The chemical problem at this site on a Bacillales enoyl-CoA hydratase was one of mixed character: a largely helical surface presented aliphatic and aromatic side chains alongside charged groups and loop backbone, and any polar group covered by a partner stood to lose its water. The partner here was an 86-residue minibinder. All structures and outcomes below were computed, and none came from an experiment.

Target sequence: MNLTKILYDKSDGIAKITLNDPERRNPLSAALAEELICAISDADRDESVRVMILTGAGSAFSAGGDLAAFSQGGQKSAPDHHREGKATTELFRLGASVRKPIIAAVNGHALGGGCGLAAMAHITLASEEAKFGTTEIKVGLVPMVILPWIRRAVGHKKTLEMMLTGDLCSAQEAQAIGLVQRVIPADRLQEEAMDLARKIAGYSPLAIQLGLDAFYNTEEMDLLKGLDYLNTLRVVSFLSEDLQEGARAFIEKRAPRFIGR

Starting binder sequence: SKRTEEMRELVSTLEDAIAFLLEVHEGFKGTSNNVHSRNVAMTMLRIIIGRMEKEMRENPGNEAVQRMARALKERSERALRALEAE

A model of the two together, with the target as the first chain:
């Protein structure tokens, strides 16, 4: 993997993925999106990784992401626009298919595609200084590929308001509408994200993988069929080695050692 | 025996679970959720295989348990291979 726009570090069960084009405020360019896909996919396949943290280098998380691309849109060929669209679409598909949690540590402004990444992550922690918005309308577009993620996080009406106004939300407003789970002082954000990642990394990776797949799968099921399906998963899960280890460790008053089987 | 009857009930429960999980996956073919239903079915089959291997290890002198565990393990492995080939 040759990464020029992403920092990628794996340690102690945690993959830390940092958007690293800070002079341009980490735009979701085709190159950055392709590298992010590679890093997320590698972490998802790596048996040593239990949890991912996604954050930005510099003052922004990912802001002004399409401004340079938009201003040069008339000069780019149709194949260039198509390639960018494919990378972005593939990136936002990953959020539904990864079997490991992604914690977004939103260190600064998360706009357009950056707002989409914050919505796509399973858990989003934000700096008090962060702002969120889908600002595409200000250059004559509307948010596209990120809309399903925004809508799932904040609901229909808030999504439409964000889309149509291009207004920014504060971190506190983003928390109130469900986009952000916790707002944290800027100087503690990375520590809090790491602490949360360590907590989750201590749980059964089998239970987490299954839970994420079941969560997304049952969104498309009739309620009653979904309940039967989830109960079937529960019944079989009692046979797993991780469940047996969890029960043994509880009785023996020790920390469990989960292996993901 | 008591162990044999317990095994029969377990196998019956797991066969019903496998059938349901595969039916659900079949219903998602051609949709975006196909990946999730496939992953869930594969995970469950691996758990079942592991449990059947444990039953064989822990009941070496019980021929009925050996037969039932082996049969379910083999059916589960066939289903797992079929899903892997998709």
């Amino acid at each position: 993997m040759n990464l020029t726009k992403i920092l990628y570090d794996k340690s102690d069960g945690i993959a830390k993925i940092t958007l690293n084009d800070p002079e341009r405020r980490n735009p979701l360019s085709a190159a950055l999106a392709e590298e992010l896909i590679c890093a997320i996919s590698d972490a998802d396949r790596d048996e040593s990784v239990r949890v991912m943290i996604l954050t930005g280098a510099g003052s922004a998380f990912s802001a002004g992401g399409d401004l340079a691309a938009f201003s040069q849109g008339g000069q780019k060929s149709a194949p260039d626009h198509h390639r960018e669209g494919k990378a972005t679409t593939e990136l936002f598909r990953l959020g539904a298919s990864v079997r490991k949690p992604i914690i977004a540590a939103v260190n600064g402004h998360a706009l357009g595609g950056g707002c989409g990444l914050a919505a796509m992550a399973h858990i989003t922690l934000a700096s008090e200084e962060a702002k969120f918005g889908t600002t595409e309308i200000k250059v004559g577009l509307v948010p596209m590929v990120i809309l399903p993620w925004i809508r799932r996080a904040v609901g229909h009406k808030k999504t439409l308001e964000m889309m149509l106004t291009g207004d920014l939300c504060s971190a506190q407003e983003a928390q109130a509408i469900g986009l952000v789970q916790r707002v944290i002082p800027a100087d503690r954000l990375q520590e809090e994200a790491m602490d949360l990642a360590r907590k989750i990394a201590g749980y059964s990776p089998l239970a987490i993988q299954l839970g994420l797949d079941a969560f997304y799968n049952t969104e498309e099921m009739d309620l009653l069929k979904g309940l039967d399906y989830l109960n079937t998963l529960r019944v079989v899960s009692f046979l797993s080695e991780d469940l047996q280890e969890g029960a043994r460790a509880f009785i023996e008053k020790r920390a469990p050692r989960f292996i993901g089987r | 025996s008591k162990r044999t009857e317990e095994m029969r009930e377990l196998v019956s429960t797991l066969e019903d679970a496998i059938a349901f999980l595969l039916e659900v996956h079949e219903g998602f073919k051609g949709t975006s959720n196909n990946v999730h239903s496939r992953n869930v079915a594969m995970t469950m089959l691996r758990i079942i295989i592991g449990r059947m291997e444990k039953e064989m290890r822990e009941n070496p002198g019980n021929e009925a348990v050996q037969r039932m565990a082996r049969a379910l393990k083999e059916r589960s492995e066939r289903a797992l291979r079929a899903l892997e080939a998709e």

Each variant was made from the best design so far, the incumbent, and compared with it; mutations were carried forward only where stated. Mutated positions belong to the binder, and the residues they contact belong to the target. Binder positions 14 to 28 lay on helix 1, and 33 to 51 on helix 2.

Variant 1, F20Y/I47K, altered a phenylalanine lying against target D228, Y229 and T232 and an isoleucine nestled among L206, V236, L239 and S240. The result was a large predicted loss. No reliable binding mode emerged, although placing a charge in mostly nonpolar surroundings was a plausible cause.

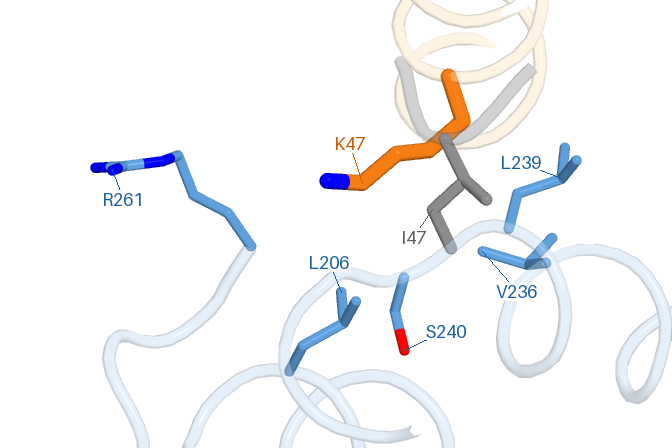
Binder mutation I47K is shown with the old side chain gray, the new one orange, and target L206, V236, L239 and S240 blue. The close-ups each come from a single predicted structure, whose polar contacts are dashed; the text follows the consensus of the predictions, so the two can differ.

Variant 2, V40I/M44S, changed two residues that both touched target L210 and L233, with V40 also reaching D213 and Y229, and M44 reaching V236. The pair was predicted to be beneficial and became the incumbent. I40 kept all but L210, while S44 touched only V236. Slightly more bulk at 40 and less at 44 may have seated the helix better, but their contributions were not separated.

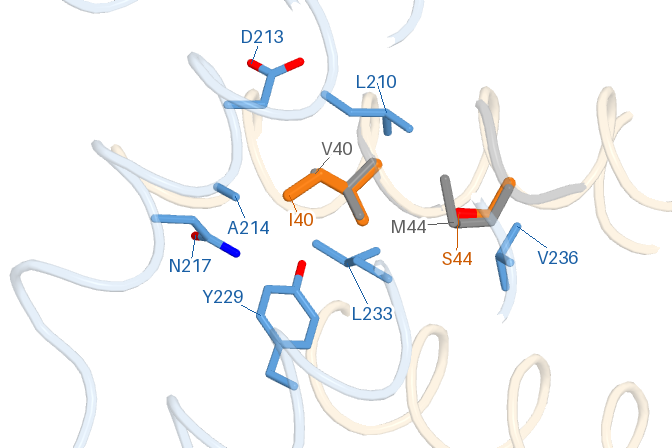
V40I/M44S is shown with target L210, D213, Y229, L233 and V236.

In variant 3, V24E/I47M replaced a valine resting on target Y229 and the isoleucine among L206, V236, L239 and S240. Binding was predicted to diminish sharply. E24 formed a salt bridge with K225, but binder F20 lost that lysine, and M47 no longer reached L239. The ion pair perhaps could not repay partial burial of glutamate or the looser fit of methionine.

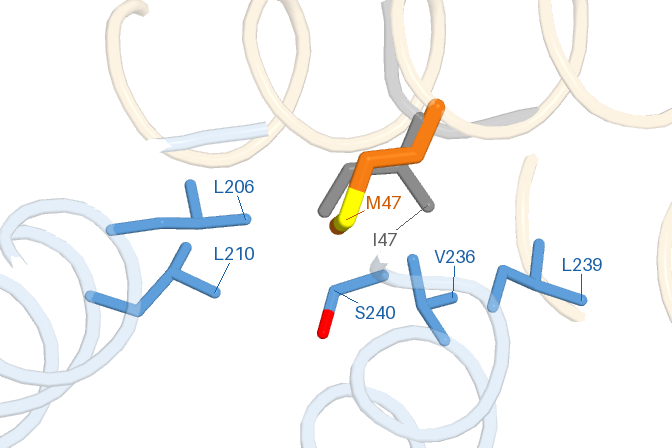
I47M is shown with target L206, V236, L239 and S240.

Variant 4, N33K/I47N, changed an asparagine touching target N217 and the same isoleucine beside L206 and V236. It was expected to hurt greatly, and the binder could not be placed with confidence. An amide at 47 probably suited the hydrophobic patch poorly, though K33 may have contributed.

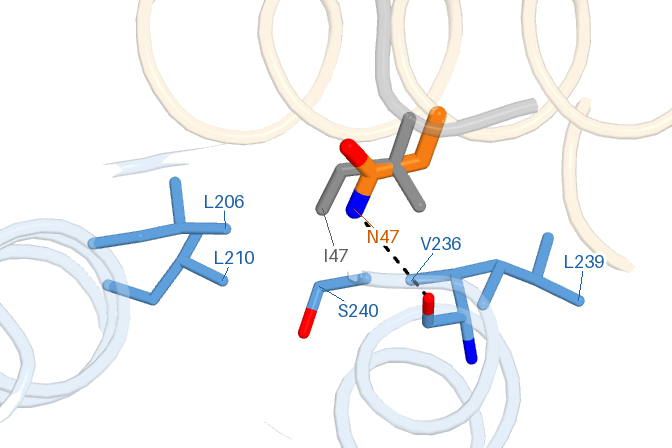
I47N appears beside target L206, V236, L239 and S240.

A17Y/H36Q made up variant 5. A17 had only grazed target T232 and V236, whereas H36 had hydrogen-bonded to D213 and the A96 backbone while lying against Y216 and N217. A predicted loss followed. Y17 met T232 and V235, but binder F20 lost T232; Q36 kept the backbone bond but gave up D213 and Y216. Either sacrifice could have outweighed the new packing.

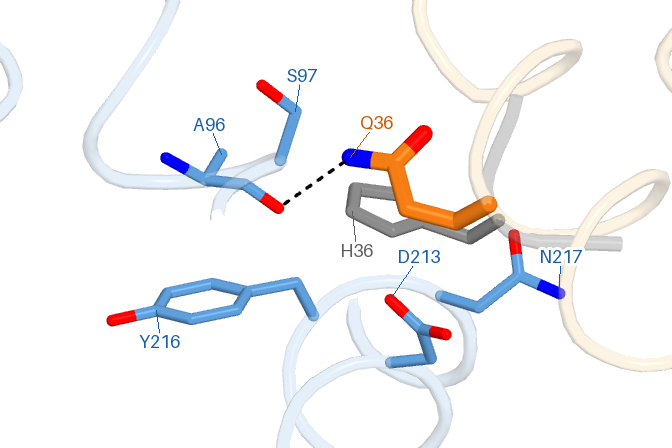
H36Q is shown with target A96, D213, Y216 and N217.

Variant 6, N39R/T43S, replaced an asparagine touching target R99 and D213 and a threonine that hydrogen-bonded to R99 and touched L210. It was predicted to boost binding, and both mutations were retained. R39 formed a salt bridge with D213 and a hydrogen bond to the S97 backbone, while S43 bonded to Q209. Arginine's reach to both acid and loop plausibly helped, as might the serine's new partner.

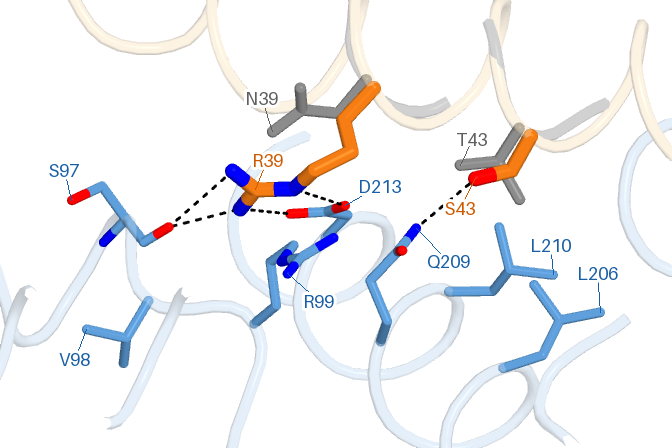
N39R/T43S is shown with target S97, R99, Q209 and D213.

In variant 7, F28H/S44H exchanged a phenylalanine against target N217 and M221 and a serine now only skirting L233 and V236. The predicted loss was large. It came despite hydrogen bonds from H28 to N217 and from H44 to the L233 backbone, plus H44 packing against L210 and V236. Burying a polar ring, or losing phenylalanine's contact with M221, may have cost more.

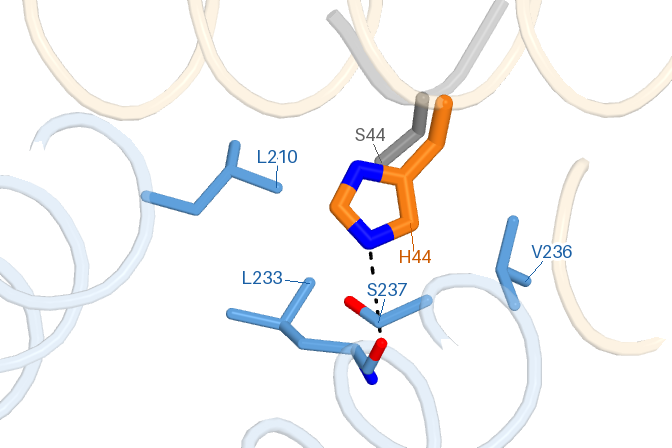
S44H appears beside target L210, L233 and V236.

Variant 8, N33Q/R39L, altered an asparagine at the fringe of target Y216, N217 and E220 and the arginine linking D213 with S97. It was predicted to be strongly deleterious. Q33 stayed peripheral and L39 touched only R99, so loss of the arginine's polar bonds was the likelier cause.

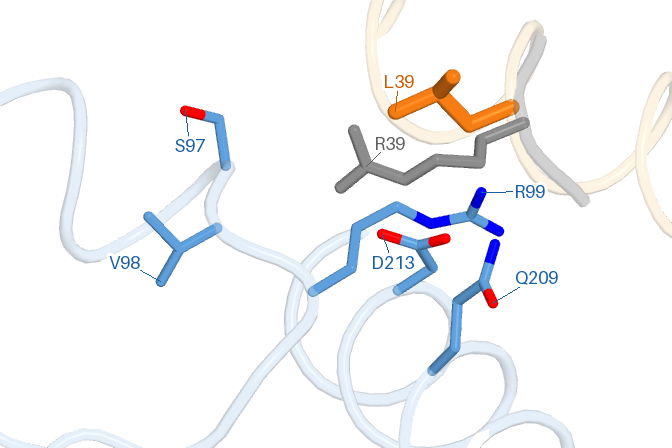
R39L is shown with target S97, R99, Q209 and D213.

Variant 9, R39N/I40V, restored two starting residues, replacing that same arginine and an isoleucine against target D213, A214, Y229 and L233. The reversion was expected to hurt. The salt bridge, the S97 bond and the A214 contact disappeared, as did the bond from binder S43 to Q209. New bonds from binder N33 to N217 apparently did not compensate.

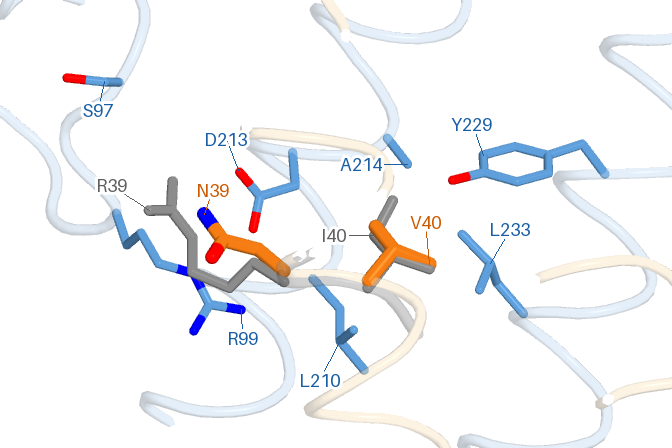
R39N/I40V is shown with target S97, R99, D213, A214 and Y229.

In variant 10, N33L/H36K replaced the peripheral asparagine near target N217 and the histidine bonded to A96 and D213. Binding was predicted to diminish. L33 lay against N217 and E220, and K36 kept the A96 bond and paired its charge with D213, although binder R39 lost some packing there. These contacts did not readily explain the result.

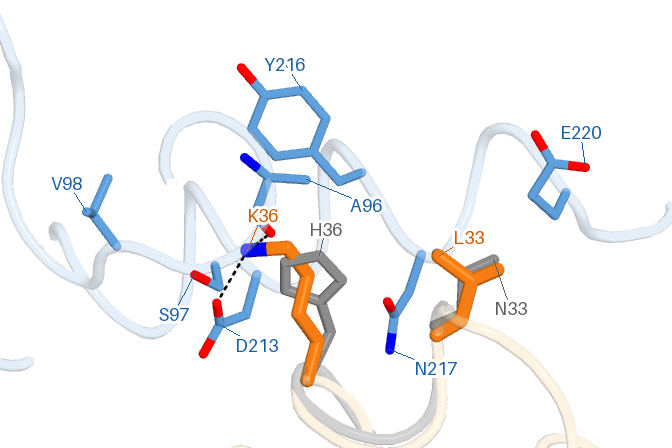
N33L/H36K is shown with target A96, D213, N217 and E220.

Variant 11, H36R/G50R, changed the histidine spanning target A96 and D213 and a glycine with no persistent contact. It gave a predicted gain and became the incumbent. R36 hydrogen-bonded to the backbone of G95, A96 and V98 and formed a salt bridge with D213. Guanidinium can donate more hydrogen bonds than lysine's amine, which probably suited this loop. R50 lay against target R261 despite their like charges, and its separate effect was unknown.

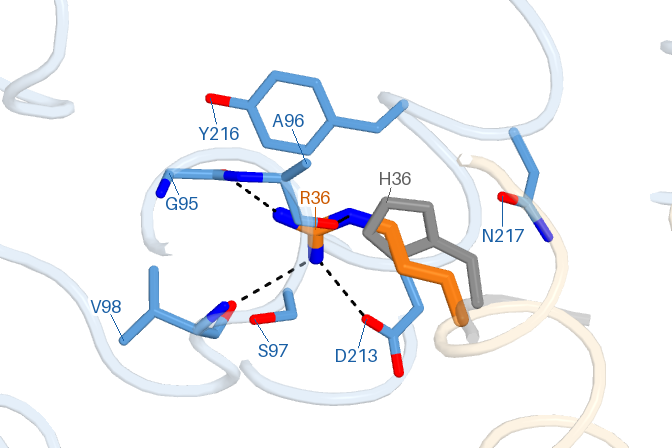
H36R appears beside target G95, A96, V98 and D213.

Variant 12, I40L/S44T, modified the isoleucine against target D213, A214, Y229 and L233 and the serine touching V236. It was predicted to be deleterious. L40 traded A214 for L210, while T44 still touched V236. With contacts so similar, a subtle mismatch of shape was only a tentative explanation.

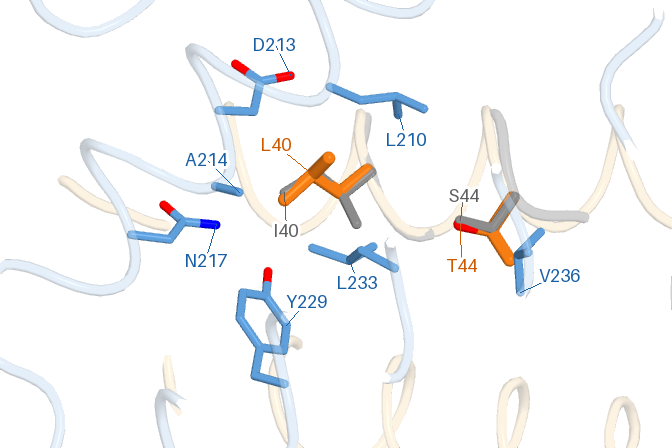
I40L/S44T is shown with target L210, A214, L233 and V236.

In variant 13, R36L/R39L replaced both arginines that engaged target D213 and the loop from G95 to V98. A large predicted loss resulted. L36 touched Y216 and N217, and L39 scarcely reached the target. Leucine could supply neither salt bridges nor side-chain hydrogen bonds, which probably accounted for the decline.

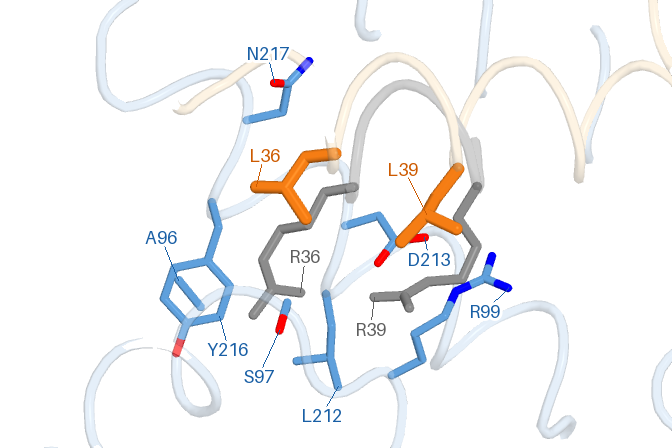
R36L/R39L is shown with target A96, S97, R99, D213 and Y216.

Variant 14, L14W/R36L, changed a leucine resting on target L239 and the arginine bonded to G95, A96, V98 and D213. It was expected to hurt considerably. W14 retained L239, whereas L36 again met only Y216 and N217. This suggested that binder R39 could not stand in for R36, although a cost from tryptophan was not excluded.

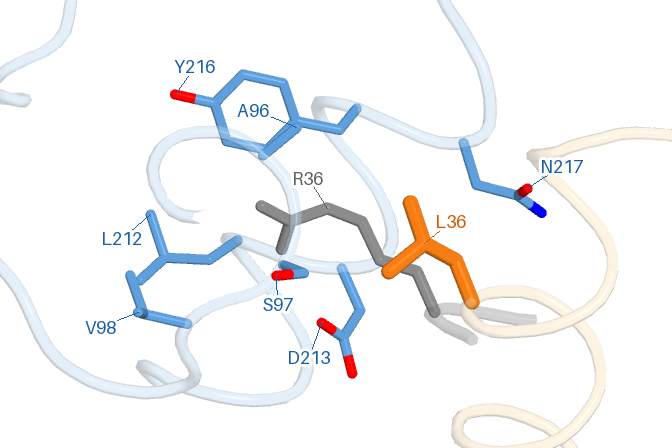
R36L appears beside target A96, V98, D213, Y216 and N217.

Variant 15, S43W/I47Y, replaced the serine bonded to target Q209 and the isoleucine among L206, V236, L239 and S240. Binding was predicted to diminish markedly. W43 exchanged the hydrogen bond for contact with L206 and L210, while Y47 left V236 and reached R261, which binder R50 no longer touched. The rings may have been too bulky for close approach.

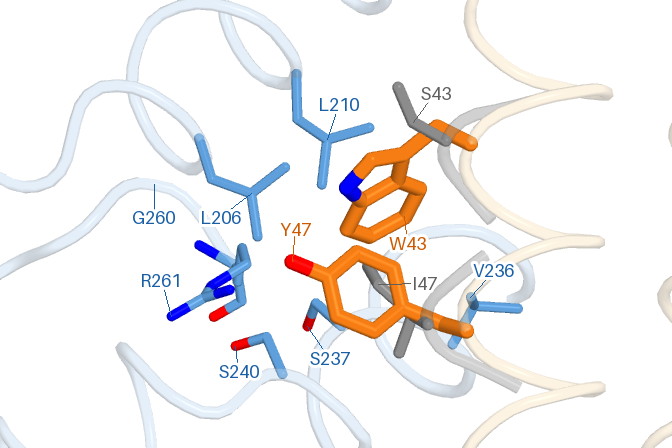
S43W/I47Y is shown with target L206, L210, V236 and R261.

In variant 16, I40F/S43L altered the isoleucine against target D213, A214, Y229 and L233 and the serine bonded to Q209. The pair was predicted to be highly deleterious. Both new residues touched L210, but the A214 contact and the Q209 hydrogen bond vanished, and binder L21 lost L233. Added bulk plausibly shifted the helices.

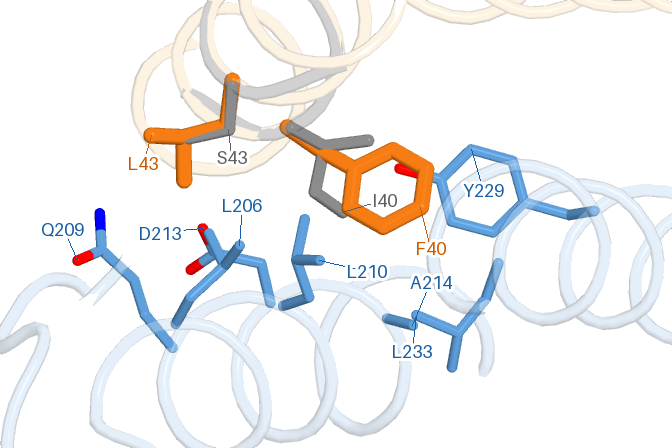
I40F/S43L is shown with target Q209, L210, A214 and L233.

The best design overall was variant 11, which carried H36R/N39R/V40I/T43S/M44S/G50R. It represented a large predicted gain over the start, with a confidently modelled interface.

Final binder sequence: SKRTEEMRELVSTLEDAIAFLLEVHEGFKGTSNNVRSRRIAMSSLRIIIRRMEKEMRENPGNEAVQRMARALKERSERALRALEAE

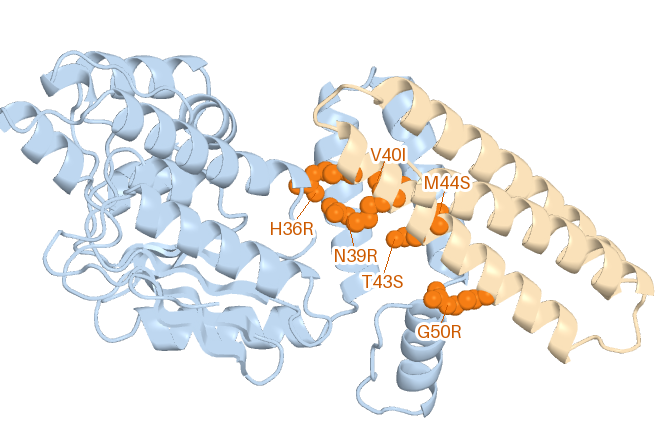
The final complex is shown with the target pale blue, the binder pale orange, and side chains differing from the start as orange spheres.

For this target, the predictions favored arginines at binder positions 36 and 39, each joining target D213 to the backbone of the G95–V98 loop. Further along helix 2, they favored isoleucine at 40 against A214, Y229 and L233, small serines at 43 and 44, and isoleucine at 47 against L206, V236 and L239. Binder L14, F20, L21, V24 and F28 supplied nonpolar cover from helix 1, much of it around target Y229. Because mutations came in pairs, each preference remained an inference. The predictions disfavored leucine at 36 or 39, glutamine or lysine at 36, other nonpolar shapes at 40, added bulk at 43 or 44, and every replacement tried for I47.